A tyrosine in a loop of the target, met by five side chains of the starting binder, was the most distinctive residue of this site. The target was a YbhB/YbcL family Raf kinase inhibitor-like protein from Echinicola, or possibly one domain of it, and the binder was a 65-residue minibinder.

Target sequence: MKRHALNISCSKILKDNRIPTIYTCDGNNVNPPFKTGNLPKNTKSIAVIMEDIEMSQGESVHWLAYNIPAVGIIKENEKNCICGLNDFNKKGYTGPCPDHGLHKYLFRIYALDDFLYFYHENVSRLDVEEGIRYHIIGYGELVGYYERSEQFNLVKIAG

Starting binder: MERKVKKVRQYDEDQRIILFVFELDGKEYPVLFPAWLLEQMSEEQVDDMLDRKYEKIVKREEKRR

Predicted starting complex, target first:
């Protein structure tokens, strides 16, 4: 079966693809909104895996959300979802908070033909990836960038 | 077969996530459900779903023995 392409967009991520500060550790630390266009008719739920793709290991997974309503949108600060344990030991969204430089963040959004259920707590990235493997009927991506420029704008620095 | 499951009344502050804890042979299996899904289901549909989840637990435990 061909993987159906979703049309993923975020009205808050403008032409430079910068993630607004409100959705980062420097703001409200909540997920941005998304439009999930072109959903297959038989979509039952949405899953999201957000990753800092400048990190090869360690704290790369920022958001593991699943069983999101398949209604064409994911709300800002979406509460109608279940979150797995991200790489910051939180069951939720942890916004961009790069130590240095500009980091690239990938939102992978999956349309599923079923709901995901796990029979244990602390659902991992691997659990979600394994759980969606045979249920993916649509896929889309969105890339965002973020850099903590306030770190270099310390007005107290005499240099 | 009679399933052993309880609904946790306040798993999260906003009651957007519903926790059901299944029990088999002294072990507990927490399963999270989104409230929005359960709100769209009849009582019979919820019962059928809970029965299917319990049957899955029983089968998994039988394989491990």
């Amino acid at each position: 079966m061909k993987r159906h392409a979703l049309n993923i967009s975020c009205s808050k991520i403008l032409k430079d693809n910068r993630i607004p500060t409100i959705y980062t550790c420097d703001g409200n630390n909540v997920n941005p909104p998304f439009k999930t266009g072109n959903l297959p008719k038989n979509t039952k739920s949405i899953a999201v895996i957000m990753e800092d793709i400048e990190m090869s290991q360690g704290e790369s997974v920022h958001w593991l959300a699943y069983n999101i309503p398949a209604v064409g949108i994911i709300k800002e600060n979406e509460k109608n979802c279940i979150c797995g344990l991200n790489d910051f030991n939180k069951k939720g969204y942890t916004g961009p908070c790069p130590d240095h430089g500009l980091h690239k963040y990938l939102f992978r959004i999956y349309a599923l033909d079923d709901f995901l259920y796990f029979y244990h707590e602390n659902v991992s990235r691997l659990d979600v990836e394994e759980g969606i493997r045979y249920h993916i009927i649509g896929y889309g991506e969105l890339v965002g960038y973020y850099e903590r420029s306030e770190q270099f704008n310390l007005v107290k620095i005499a240099g | 077969m009679e399933r052993k499951v309880k609904k946790v009344r306040q798993y999260d502050e906003d009651q957007r996530i519903i926790l059901f804890v299944f029990e088999l042979d002294g072990k507990e299996y927490p399963v999270l459900f989104p409230a929005w899904l359960l709100e769209q289901m009849s009582e019979e549909q919820v019962d059928d779903m809970l029965d299917r989840k319990y049957e899955k637990i029983v089968k998994r435990e039988e394989k491990r023995r």

That tyrosine, Y119, belonged to a target loop that also held F115, Y117 and H120. The binder also reached target loops around N67 and from K79 to I82. Each variant was made from the best design so far, the incumbent, and compared with it. All structures and binding effects here were calculated, and only experiments could confirm them.

## Variant 1

L32->F enlarged a third-strand residue resting on target I82, and L37->H altered a first-helix contact with target F115. Computed binding went down. No reliable pose emerged; crowding at I82 or added polarity beside F115 could have been responsible.

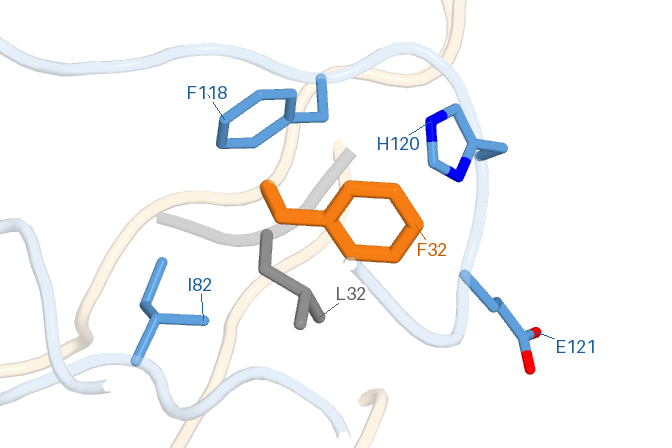
L32->F near target I82, F118, H120 and E121, with the old side chain gray, the new one orange and target residues blue. Each close-up shows one of several predicted models, with close polar atoms joined by dashes; the text follows the consensus of the predictions, so the two can differ.

## Variant 2

P30->M and P34->R replaced two third-strand prolines, the first touching target H120 and E121, the second target N67. The pair lowered computed binding and left the pose uncertain. Proline restrains the backbone, so either change may have disturbed the strand's shape.

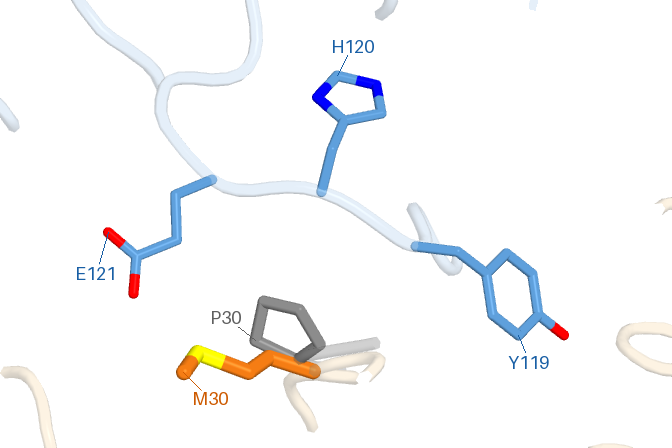
P30->M near target Y119, H120 and E121, overlaid on the earlier pose.

## Variant 3

D14->A removed a loop carboxylate that formed a salt bridge with target K79. Computed binding fell. The complex could not be modelled reliably, suggesting that the charge pair helped position the starting design.

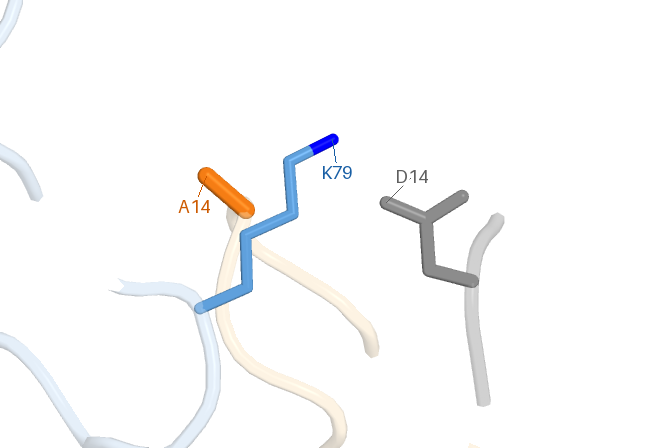
D14->A near target K79, overlaid on the earlier pose.

## Variant 4

R16->F replaced a loop arginine that touched target K79 and hydrogen-bonded to N80, while L32->A and P34->A trimmed the contacts with target I82 and N67. Together they brought computed binding down. Without a dependable pose, the lost hydrogen bond could not be separated from the lost nonpolar surface.

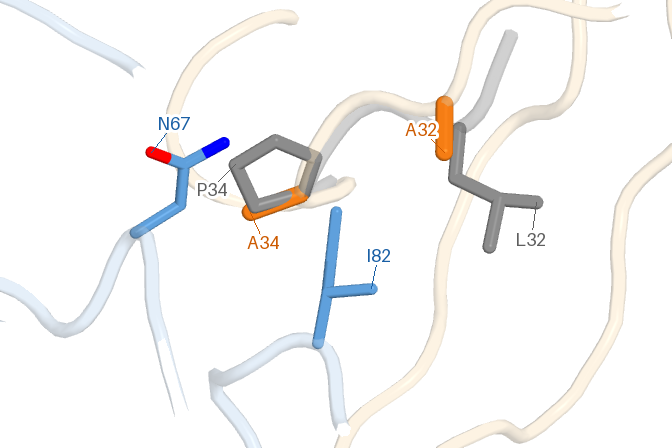
L32->A and P34->A near target N67 and I82, overlaid on the earlier pose.

## Variant 5

Q15->G removed a loop side chain with no lasting target contact. Computed binding dropped, and the binder's placement became doubtful. Contacts did not explain this, although glycine may have loosened the loop.

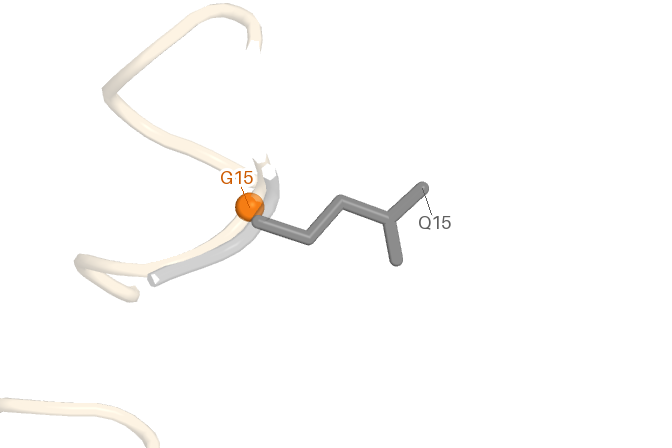
Q15->G, with no target residue close enough to draw.

## Variant 6

R16->N shortened the residue beside target K79 and N80, and K53->N shortened a second-helix residue lying on target Y117 and Y119. W36->Y replaced a first-helix tryptophan that hydrogen-bonded to the target's N67 backbone and touched I68, P69, N80 and F115. Computed binding went up, making this variant the incumbent.

Y36 kept the backbone bond and lay against target N67, P69 and N80. N53 retained both tyrosine contacts and added a hydrogen bond to Y119. N16 only grazed target K79, which binder Q15 now met. The new bond may have helped, but no single change could be credited.

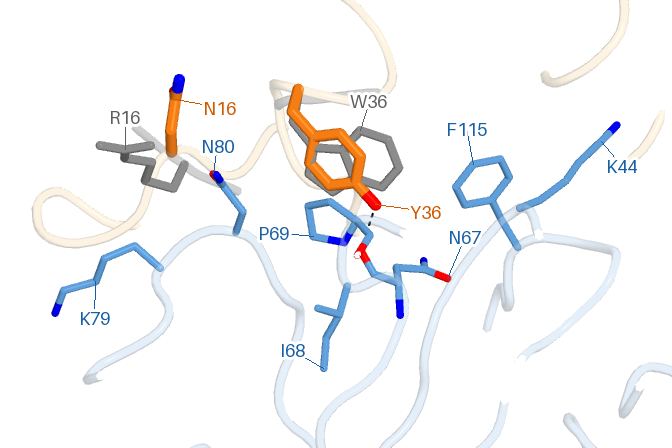
W36->Y and R16->N near target N67, P69, K79, N80 and F115.

## Variant 7

Y29->F removed a hydroxyl from a third-strand residue touching target Y119, and N53->D charged the residue bonded to that same tyrosine. Computed binding fell sharply. No trustworthy pose remained. Aspartate cannot donate a hydrogen bond and is costly to bury against aromatic rings, though the missing hydroxyl may also have mattered.

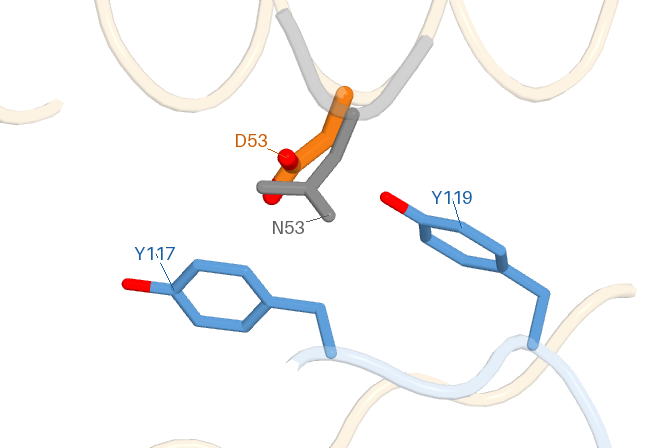
N53->D near target Y117 and Y119.

## Variant 8

V31->L lengthened a strand residue contacting target Y117 and Y119, and P34->E replaced the proline now resting on target N67 and I82. The result was lower computed binding, with an unresolved pose. Leucine may have crowded the tyrosines, or glutamate may have suited the nonpolar I82 poorly.

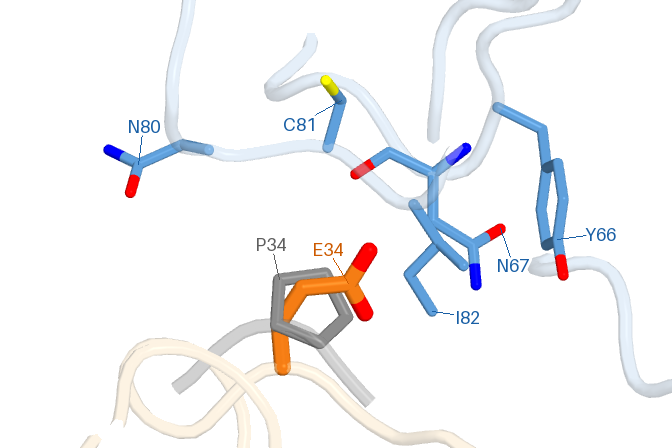
P34->E near target N67, N80, C81 and I82.

## Variant 9

D14->A returned, with the aspartate now only brushing target K79, alongside L37->M at the contact with target F115. Computed binding rose, and both changes entered the incumbent.

M37 reached target Y117 as well as F115. Binder Y36 gained contact with F115, while V31 lost Y117. Flexible methionine plausibly fitted between the rings, and alanine was perhaps tolerated because the salt bridge had already gone.

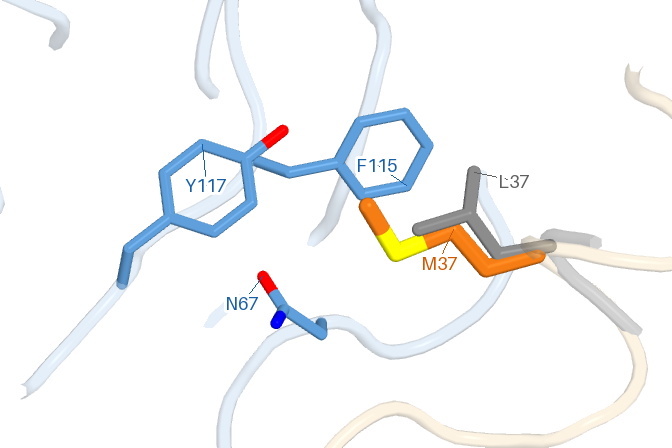
L37->M near target N67, F115 and Y117.

## Variant 10

In the second helix, R52->Q altered a residue without steady target contact, and R60->Y replaced one that now lay against target Y119. Computed binding declined. Q52 remained clear of the target, Y60 only skimmed target H120, and binder P30 lost H120. The rigid ring may have covered Y119 less well than arginine's long chain.

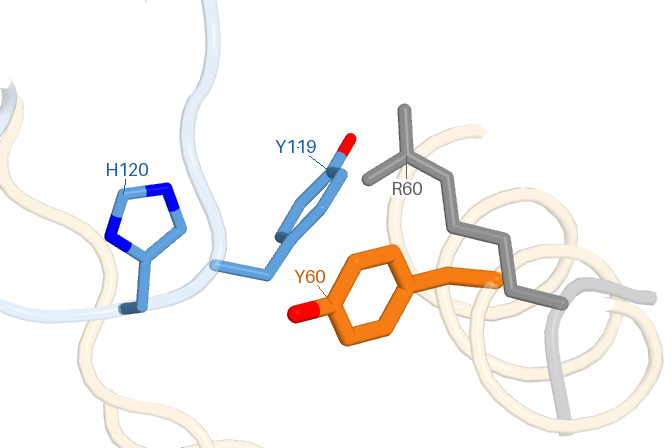
R60->Y near target Y119 and H120.

## Variant 11

Q10->Y changed a loop residue that had no persistent target partner. Computed binding held roughly level, and the incumbent stayed. The tyrosine found no partner either, consistent with a position outside the interface, although binder Y36 lost its contact with target F115.

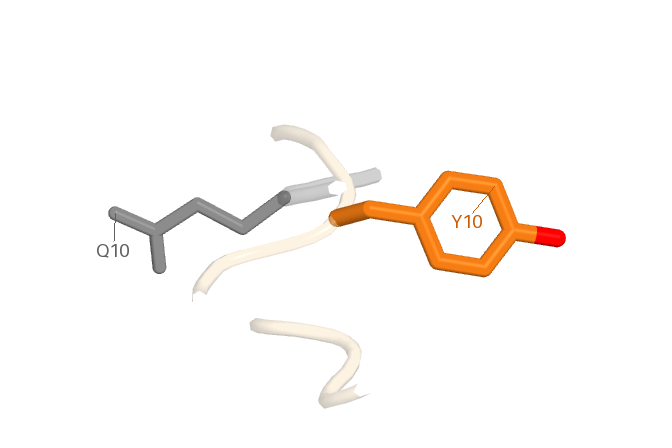
Q10->Y, with no target residue close enough to draw.

## Variant 12

I57->M replaced a second-helix residue resting on target Y119. Computed binding scarcely moved, so the change was not kept. Methionine preserved the contact, binder F22 also reached Y119, and N53 gained a backbone hydrogen bond with it. Either nonpolar side chain seemed adequate at position 57.

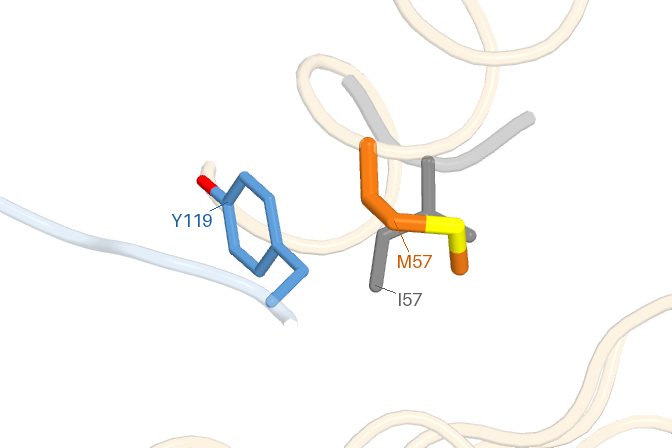
I57->M near target Y119.

## Variant 13

N53->H exchanged the asparagine that touched target Y117 and hydrogen-bonded to Y119. With computed binding essentially unchanged, asparagine remained. Histidine reproduced those interactions, probably because it too can donate and accept hydrogen bonds. New backbone bonds from binder A14 and N16 to target K79, and a restored contact between binder V31 and target Y117, brought no net gain.

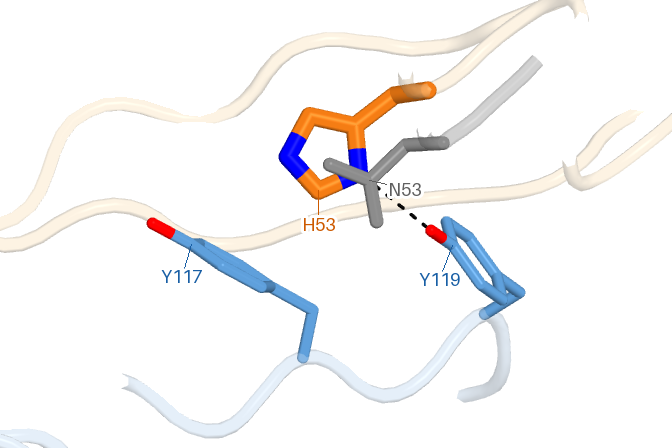
N53->H near target Y117 and Y119.

## Variant 14

I17->L shifted the branch point of a second-strand side chain lying on target I82. Computed binding went down. Leucine made only glancing contact with target C81 and I82, and binder P30 lost target H120. Isoleucine's shape, which also suits strands, apparently mattered beyond its hydrophobicity.

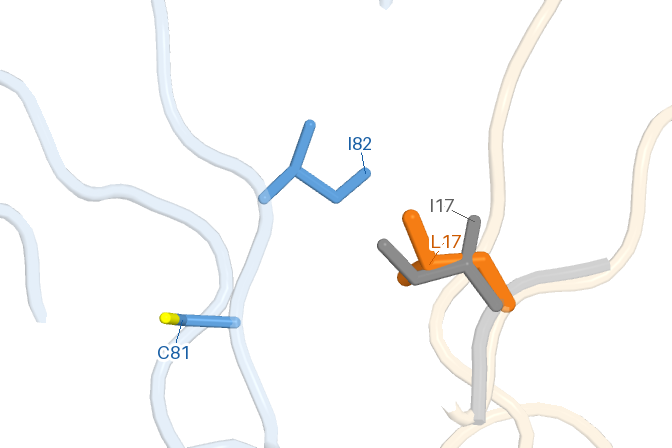
I17->L near target C81 and I82.

## Variant 15

P30->I replaced the proline at target H120, and Y36->D replaced the ring that bonded to the target's N67 backbone and touched P69, N80 and F115. A large drop in computed binding followed, and no credible pose was found. Aspartate offered neither the ring's surface nor its donor group, though losing proline may have contributed.

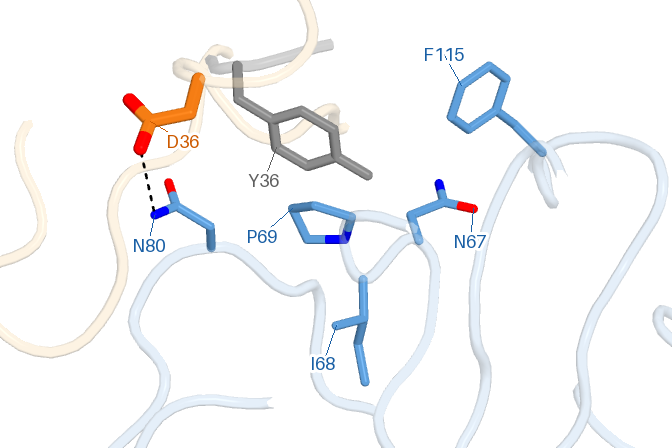
Y36->D near target N67, I68, P69, N80 and F115.

## Variant 16

Y36->F removed only the hydroxyl from the ring at target N67. Computed binding decreased. Phenylalanine still touched target N67, P69, N80 and F115, but the backbone hydrogen bond was gone. This pointed to the value of a donor, which both tyrosine and tryptophan had supplied.

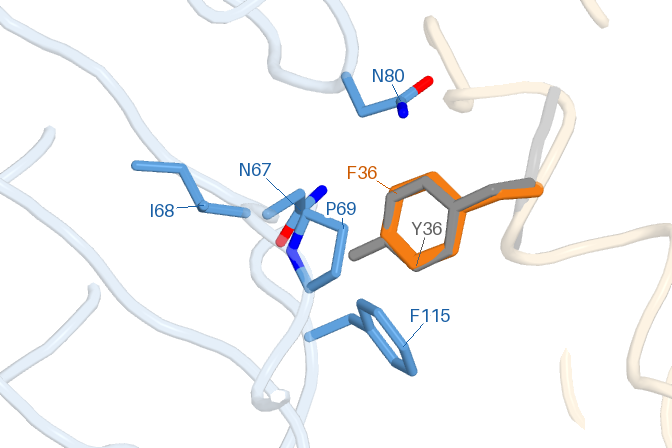
Y36->F near target N67, I68, P69, N80 and F115.

## Variant 17

F33->I replaced a third-strand ring lying against target Y117. Computed binding climbed, and the variant became the incumbent. Isoleucine kept the same partner, so contacts alone did not explain the gain. A smaller, beta-branched side chain may have fitted more closely or steadied the strand.

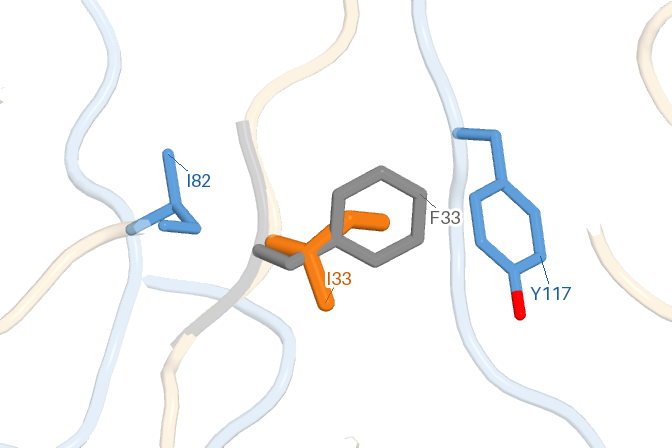
F33->I near target I82 and Y117.

## Variant 18

I17->V shortened the contact with target I82, and R60->Y again replaced the arginine on target Y119. Computed binding came out lower. Valine still touched I82, whereas Y60 had no stable partner. New hydrogen bonds from binder Y11 to target K91, and from the A14 and N16 backbone to target K79, did not compensate. The lost Y119 contact was a plausible cause, though valine's effect was not isolated.

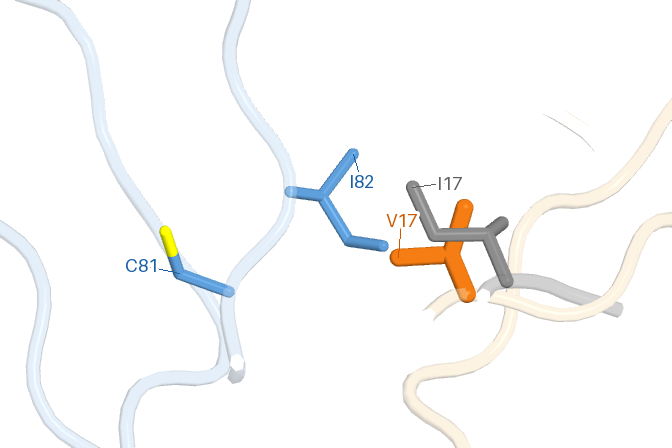
I17->V near target C81 and I82.

## Variant 19

I57->Q and R60->W changed two second-helix residues that both touched target Y119. Computed binding went down steeply.

Q57 still met Y119, but W60 lay against target E130. Binder N53 lost its hydrogen bond to Y119 and K56 lost its contact, while F22 reached that ring and the backbones of P30 and L50 bonded to target H120 and Y119, respectively. The helix appeared to have shifted, perhaps through glutamine's polarity or tryptophan's bulk.

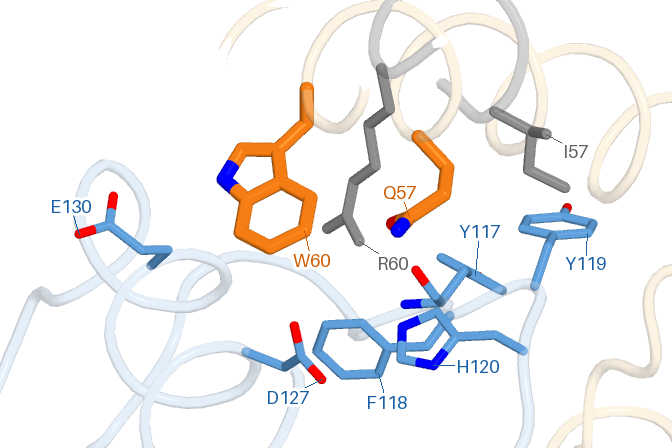
I57->Q and R60->W near target Y117, Y119, H120 and E130, with the old binder overlaid on the new pose.

## The final design

Variant 17 was the best overall, carrying D14->A, R16->N, F33->I, W36->Y, L37->M and K53->N. Its computed binding was far above that of the start, and its interface was predicted with confidence.

Final binder: MERKVKKVRQYDEAQNIILFVFELDGKEYPVLIPAYMLEQMSEEQVDDMLDRNYEKIVKREEKRR

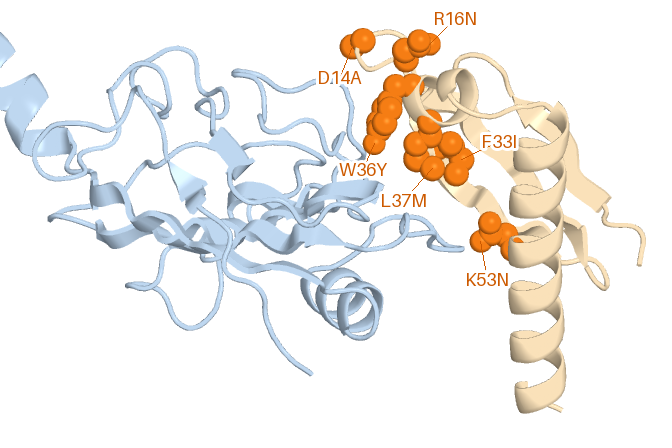
The final complex, with the target pale blue, the binder pale orange and side chains differing from the start as orange spheres.

## What the predictions favored

The predictions favored enclosing target Y119 with binder Y29, V31, N53, K56, I57 and R60. Position 53 suited a neutral hydrogen-bonding side chain, asparagine or histidine, and position 57 accepted isoleucine or methionine. Target Y117 and F115 were best met by nonpolar residues, with isoleucine preferred to phenylalanine at binder position 33, M37 spanning both rings and M49 touching Y117.

At target N67, the models favored an aromatic hydrogen-bond donor at binder position 36. At target I82, they favored keeping binder I17, flanked by L32 and P34, while binder P30 covered target H120.

Single changes argued against leucine at binder position 17, phenylalanine at 36 and, in the starting design, glycine at 15 or loss of the intact salt bridge from D14. Combined changes suggested, less firmly, avoiding acidic residues at 34, 36 and 53, aromatic residues at 60, and replacement of either strand proline.